Biochemist: The target is a class I/II-fold, pyridoxal phosphate-dependent aminotransferase from Morganellaceae, possibly just one domain: MTGIVREWLEQGEAEKLEQKKRRDAKARQKIVSRIFADLPHIAHPGGYFLWIPLPENVRCDAVISRLRAANIAVSPAESYAVTRDIPQAIRVAVSTLPYDDLESALMTVRDTIFYLMDL

The starting design is a 91-residue minibinder: NPHLARFEKISAKYDKLVDDVDFDDLDDTAKFLKDLDKLIDETDKALDDLENVENFTEEDRALLKAASAVYDEYIEAYHLKSLQYKFAANS

Where do they meet?

Structural biologist: The binder's second and third helices lie against a target helix bearing E15, E18, Q19, R22 and K26. The third continues over the target's loop from I42 to G47, toward W51 and P53. These structures, and the effects of every mutation, are computed rather than measured.

Biochemist: Call the best design so far the parent. Its L47 rests on the target's R22, and its S82 on I42. Does L47→V/S82→M improve predicted recognition?

Structural biologist: No, predicted recognition worsens, and the complex has no reliable arrangement. Valine may fall short of R22, or methionine may crowd I42.

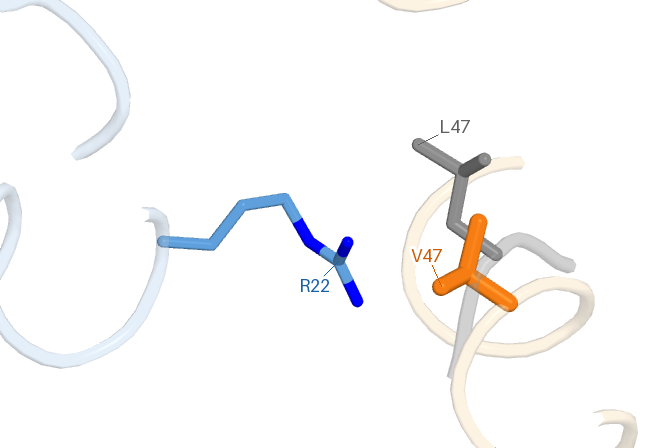
L47→V laid onto the parent's pose beside target R22, with the old side chain gray, the new one orange and the target blue. The close-ups each come from a single predicted structure, whose polar contacts are dashed; the text follows the consensus of the predictions, so the two can differ.

Biochemist: The binder's D48 forms salt bridges with the target's R22 and R23, while F87 packs against P53 and P87. Is binding lost with D48→L/F87→E?

Structural biologist: Yes, predicted binding declines, and the binder's placement is uncertain. Removing a countercharge and putting a charge against prolines could each be costly.

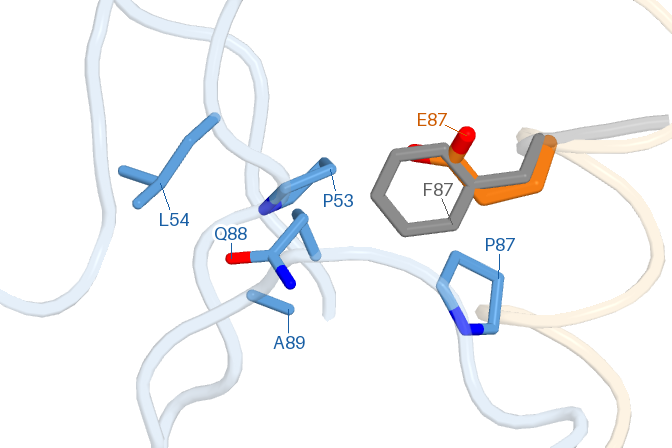
F87→E with target P53, P87 and A89.

Biochemist: The binder's E51 touches the target's E18 and Q19, hydrogen-bonds to Q19's backbone and pairs with R22. Imagine E51→M/F87→L, which also alters the ring against the prolines. How would affinity compare?

Structural biologist: Predicted affinity is lower, with no dependable pose. Methionine cannot form a salt bridge, and leucine may cover the prolines less well.

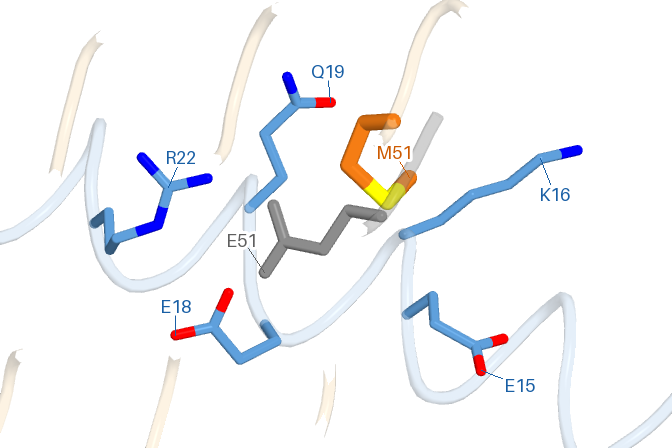
E51→M with target E18, Q19 and R22.

Biochemist: The binder's D37 hydrogen-bonds to the target's H44, and I75 lies over G46 and G47. Does D37→K/I75→V gain or lose affinity?

Structural biologist: It loses predicted affinity, and no convincing complex emerges. Lysine may be a poor neighbor for histidine, or valine may leave a gap over the glycines.

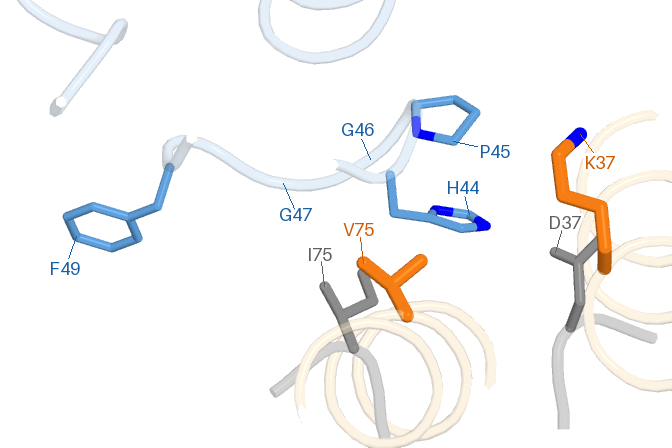
D37→K/I75→V with target H44, G46 and G47.

Biochemist: The binder's D44 makes salt bridges to the target's R22 and K26. Does D44→Q improve recognition?

Structural biologist: No, recognition is predicted to worsen, and the pose becomes doubtful. Glutamine is polar but neutral, so this parent probably depends on those ion pairs.

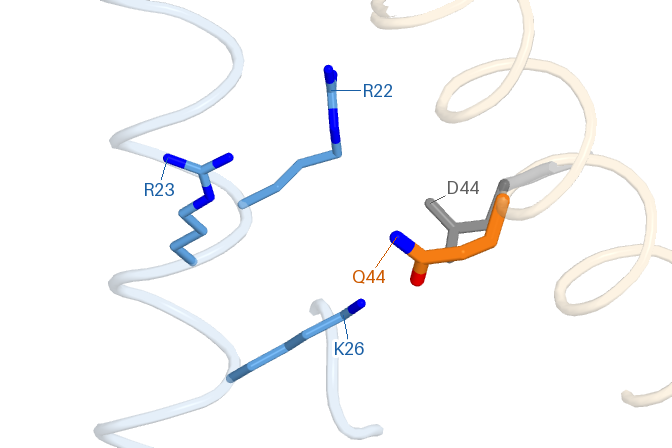
D44→Q with target R22, R23 and K26.

Biochemist: Is binding lost if the same aspartate is replaced through D44→R?

Structural biologist: Yes, modelled binding declines, again without a trustworthy placement. Arginine would bring positive charge to an already positive patch.

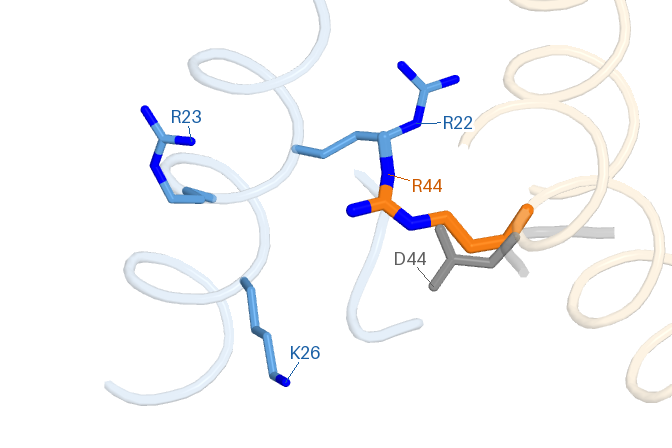
D44→R with target R22, R23 and K26.

Biochemist: Imagine D37→R/E51→T, changing the binder's partners for the target's H44 and for Q19 and R22. How would affinity compare?

Structural biologist: It is expected to be lower, and the docking is unresolved. Threonine lacks glutamate's reach and charge, though the arginine could also be responsible.

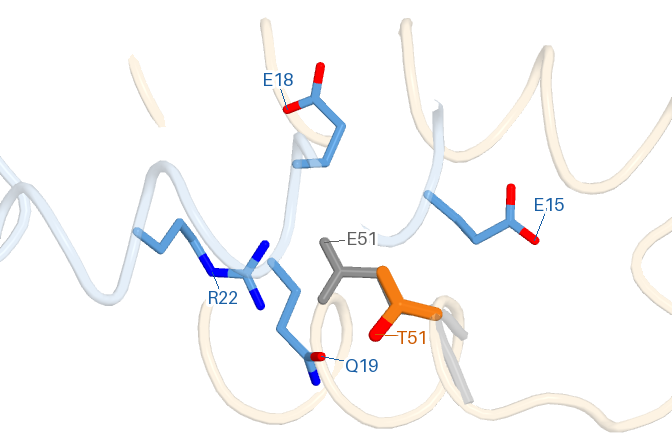
E51→T laid onto the parent's pose with target E18, Q19 and R22.

Biochemist: The binder's R61 forms a salt bridge with the target's E15, and S82 touches I42. Does R61→K/S82→A gain or lose affinity?

Structural biologist: It loses predicted affinity and has no settled pose. Both substitutions are mild, and the contacts offer no clear explanation.

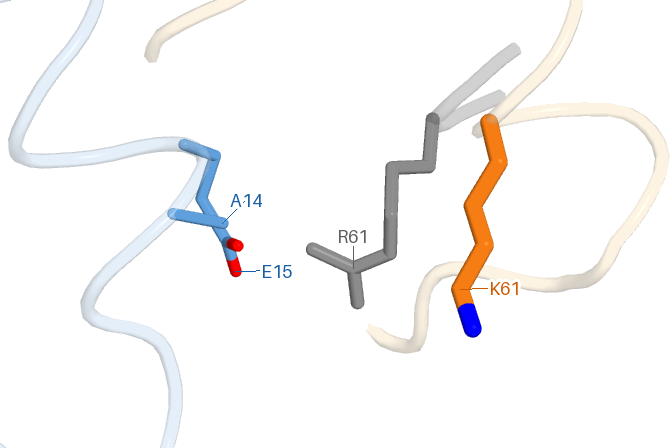
R61→K laid onto the parent's pose with target A14 and E15.

Biochemist: The binder's E76 pairs with the target's R91. Does E76→I improve recognition?

Structural biologist: No, predicted recognition is essentially unaffected. Isoleucine packs against the target's F49, while the binder's I75 loses touch with G47. Nonpolar packing may offset the missing salt bridge. The parent stays.

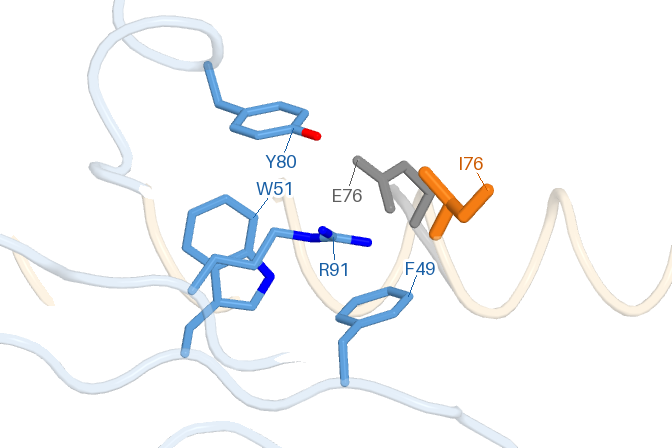
E76→I with target F49 and R91.

Biochemist: The binder's Y71 leans on the target's R22, and Y78 on H44. Is binding lost with Y71→D/Y78→F?

Structural biologist: Yes, computed binding declines, leaving the orientation unclear. Phenylalanine keeps a ring, so I suspect the loss of tyrosine's broad face against R22, but the mutations aren't separated.

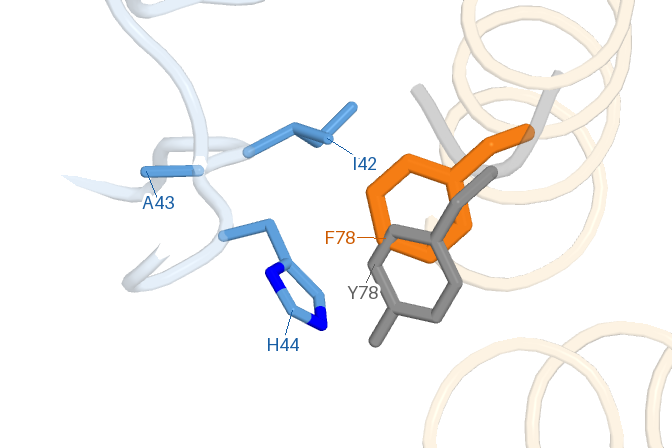
Y78→F laid onto the parent's pose with target I42, A43 and H44.

Biochemist: Imagine L47→I/D48→E, where the binder's leucine meets the target's R22 and its aspartate pairs with R22 and R23. How would affinity compare?

Structural biologist: Predicted affinity is lower, without a credible pose. Hydrophobicity and charge are preserved, which suggests that branching or length matters here.

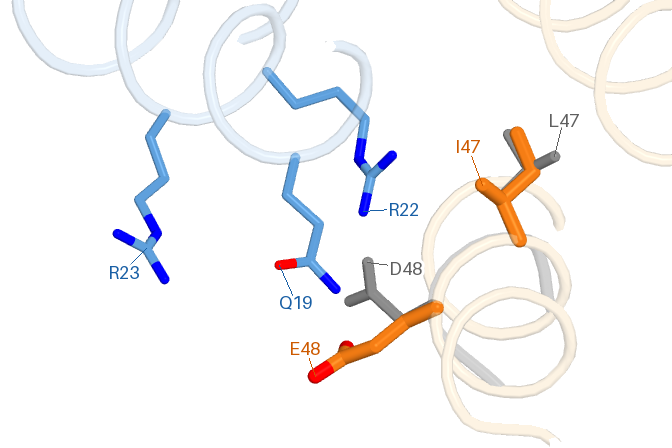
L47→I/D48→E with target Q19, R22 and R23.

Biochemist: The binder's L47 and E51 both contact the target's R22. Does L47→Q/E51→L gain or lose affinity?

Structural biologist: It loses affinity in the prediction, and the binder has no firm position. Arginine has a nonpolar stem and a charged tip, and these mutations may deprive each of its partner.

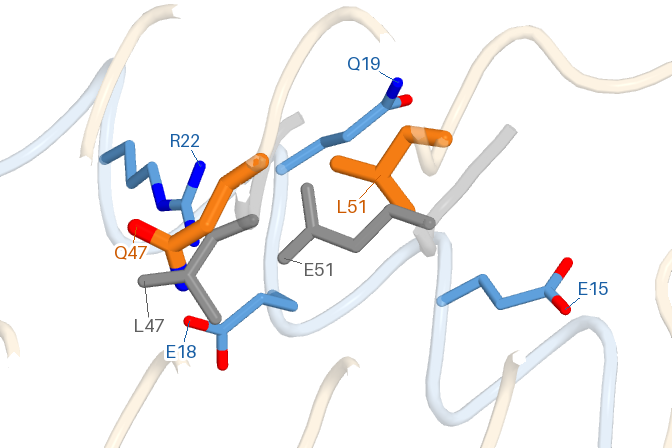
L47→Q/E51→L with target E18, Q19 and R22.

Biochemist: Does D48→E/Y78→P improve recognition, changing the binder's acid beside the target's arginines and its ring against H44?

Structural biologist: No, predicted recognition worsens, and the geometry is uncertain. Proline removes the ring and probably disturbs the third helix, although the longer acid may contribute.

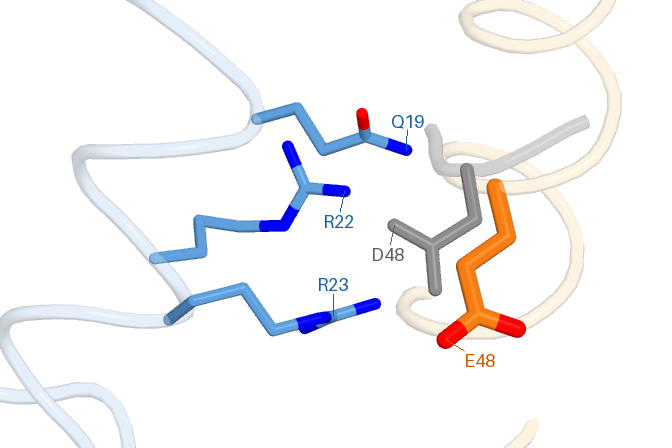
D48→E laid onto the parent's pose with target Q19, R22 and R23.

Biochemist: The binder's K86 packs against the target's I42. Is binding lost with K86→Y?

Structural biologist: No, predicted binding is gained, by a large margin. Tyrosine keeps I42 and also reaches the target's P40 and P53. Elsewhere, the binder's E76 picks up F49 and I75 lets go of G47. An aromatic ring likely covers this proline-rich, nonpolar surface better than a flexible, charged lysine. This design becomes the parent.

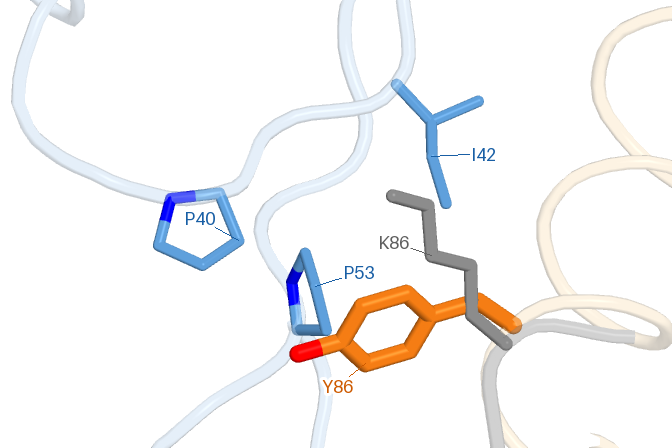
K86→Y with target P40, I42 and P53.

Biochemist: The binder's N52 only grazes the target's Q19, and its A89 has no consistent contact. Imagine N52→D/A89→V. How would affinity compare?

Structural biologist: Predicted affinity is higher. Yet aspartate still only brushes Q19 and valine finds no lasting partner, so the contacts don't explain the gain. Both mutations carry forward.

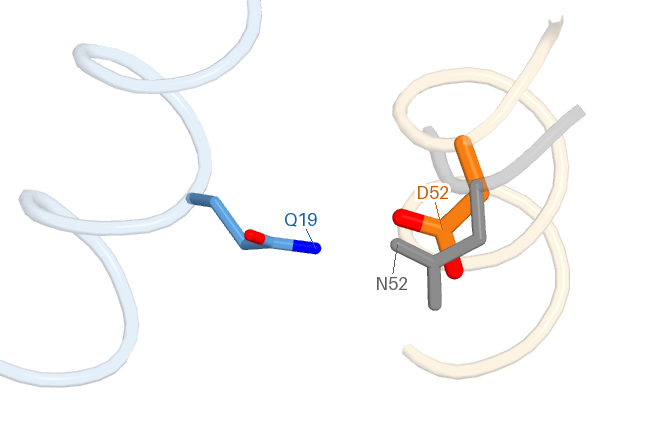
N52→D with target Q19.

Biochemist: In this parent, the binder's H79 touches the target's I42, A43, H44, F49 and W51, and D44 still pairs with R22 and K26. Does D44→Q/H79→D gain or lose affinity?

Structural biologist: It gains predicted affinity and becomes the parent. Q44 hydrogen-bonds to the target's K26, while D79 packs against I42 and W51 and hydrogen-bonds to the backbone of H44. The binder's S68, I75 and L80 gain contacts with E18, G47 and W51 respectively, but E76 leaves F49 and R91, and Y86 leaves I42.

A short side chain anchored to the backbone may let the helix settle differently. D44→Q alone was unfavorable, but in an earlier parent, so neither mutation can take sole credit.

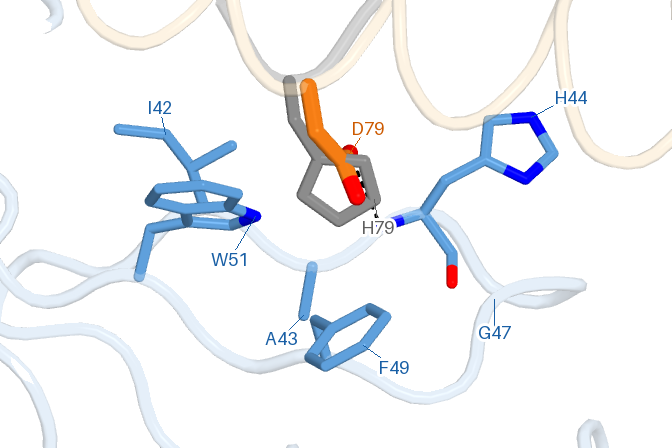
H79→D with target I42, H44 and W51.

Biochemist: The binder's A62 has no stable target contact, and S82 still touches the target's I42. Does A62→E/S82→A improve recognition?

Structural biologist: No, predicted recognition is about the same, so the parent stays. Alanine still meets I42, glutamate has no regular partner, and the binder's D52 gains a salt bridge to the target's K16. Serine's hydroxyl seems dispensable in this background.

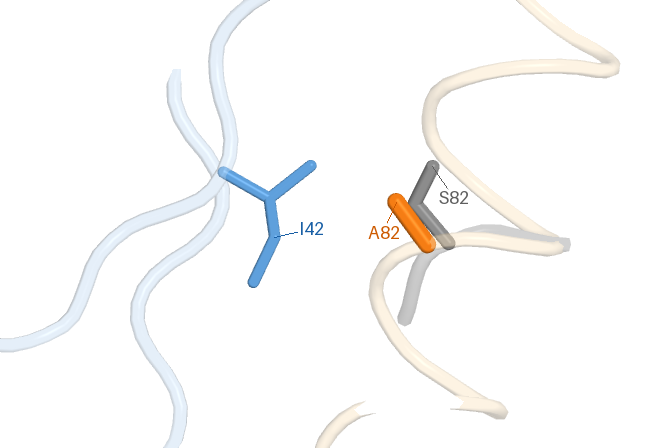
S82→A with target I42.

Biochemist: Is binding lost with D79→F/S82→M? Both binder residues touch the target's I42, and D79 also meets W51 and the H44 backbone.

Structural biologist: Yes, predicted binding declines sharply. Methionine keeps I42, and phenylalanine touches I42, A43, H44, F49 and W51, but the backbone hydrogen bond disappears. Farther away, the binder's E51 loses its hydrogen bond to Q19, and L64 and S68 lose E18. The added bulk may lever the binder off the target helix, so touching more residues locally need not help.

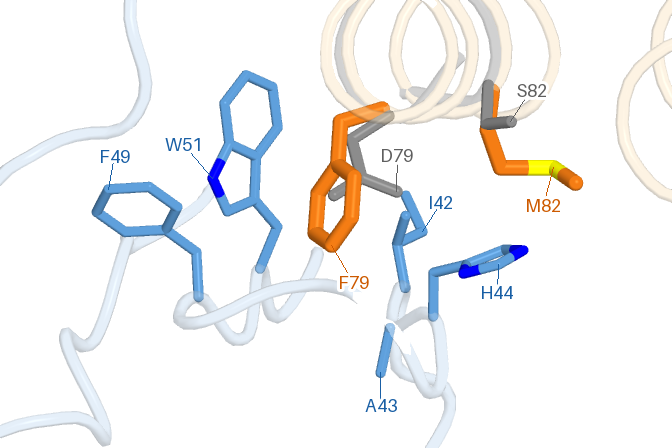
D79→F/S82→M with target I42, H44, F49 and W51.

Biochemist: The binder's D37 still hydrogen-bonds to the target's H44, and D72 makes no persistent contact. Imagine D37→S/D72→N. How would affinity compare?

Structural biologist: Predicted affinity is comparable, and the parent stays. Serine just skims H44 and asparagine remains unengaged, so that hydrogen bond appears nonessential here.

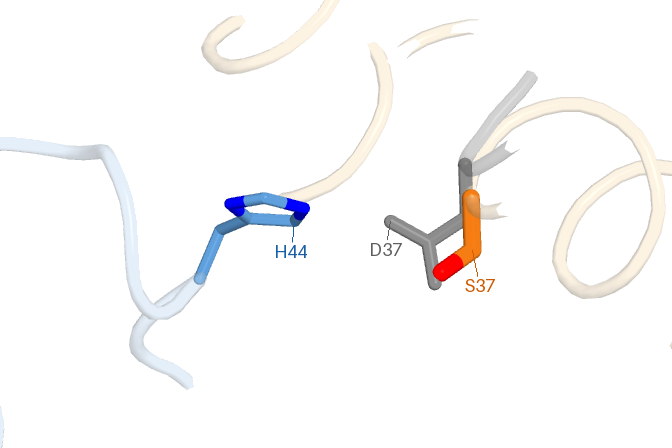
D37→S with target H44.

Biochemist: Which design is best overall?

Structural biologist: The one carrying D44→Q/N52→D/H79→D/K86→Y/A89→V. It is predicted to bind far better than the start, with a confidently modelled interface: NPHLARFEKISAKYDKLVDDVDFDDLDDTAKFLKDLDKLIDETQKALDDLEDVENFTEEDRALLKAASAVYDEYIEAYDLKSLQYYFAVNS

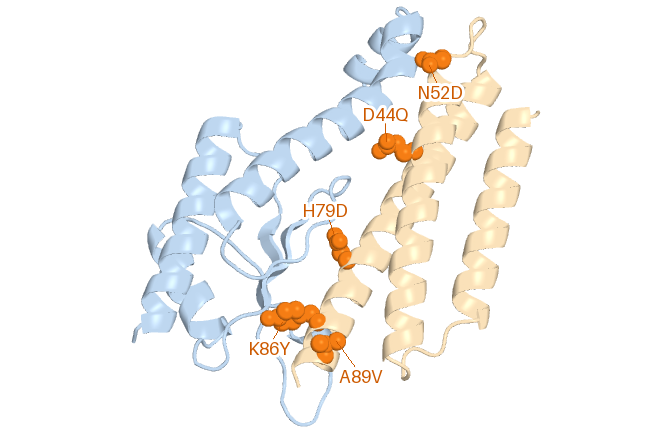
The final complex, with the target pale blue, the binder pale orange and side chains that differ from the start as orange spheres.

Biochemist: What does this target want from a binder?

Structural biologist: The predictions favor nonpolar cover for the target's P40, P53 and P87, supplied by the binder's Y86 and F87 alongside L83. Tyrosine at 86 is the clearest single gain. Beside the target's I42 and H44, they favor a short hydrogen-bonding residue at binder position 79 and a small one at 82, with I75 and Y78 packed against the loop.

Around the target's R22, they favor keeping the binder's acidic D48 and E51 and the packing of L47 and Y71, though that evidence comes from paired mutations. Binder position 44 suits aspartate, or glutamine in the final background, facing the target's K26. Positions 37 and 76 appear more forgiving. The predictions argue against positive charge at binder position 44 and possibly 37, proline within the third helix, and bulky residues at 79 and 82 together.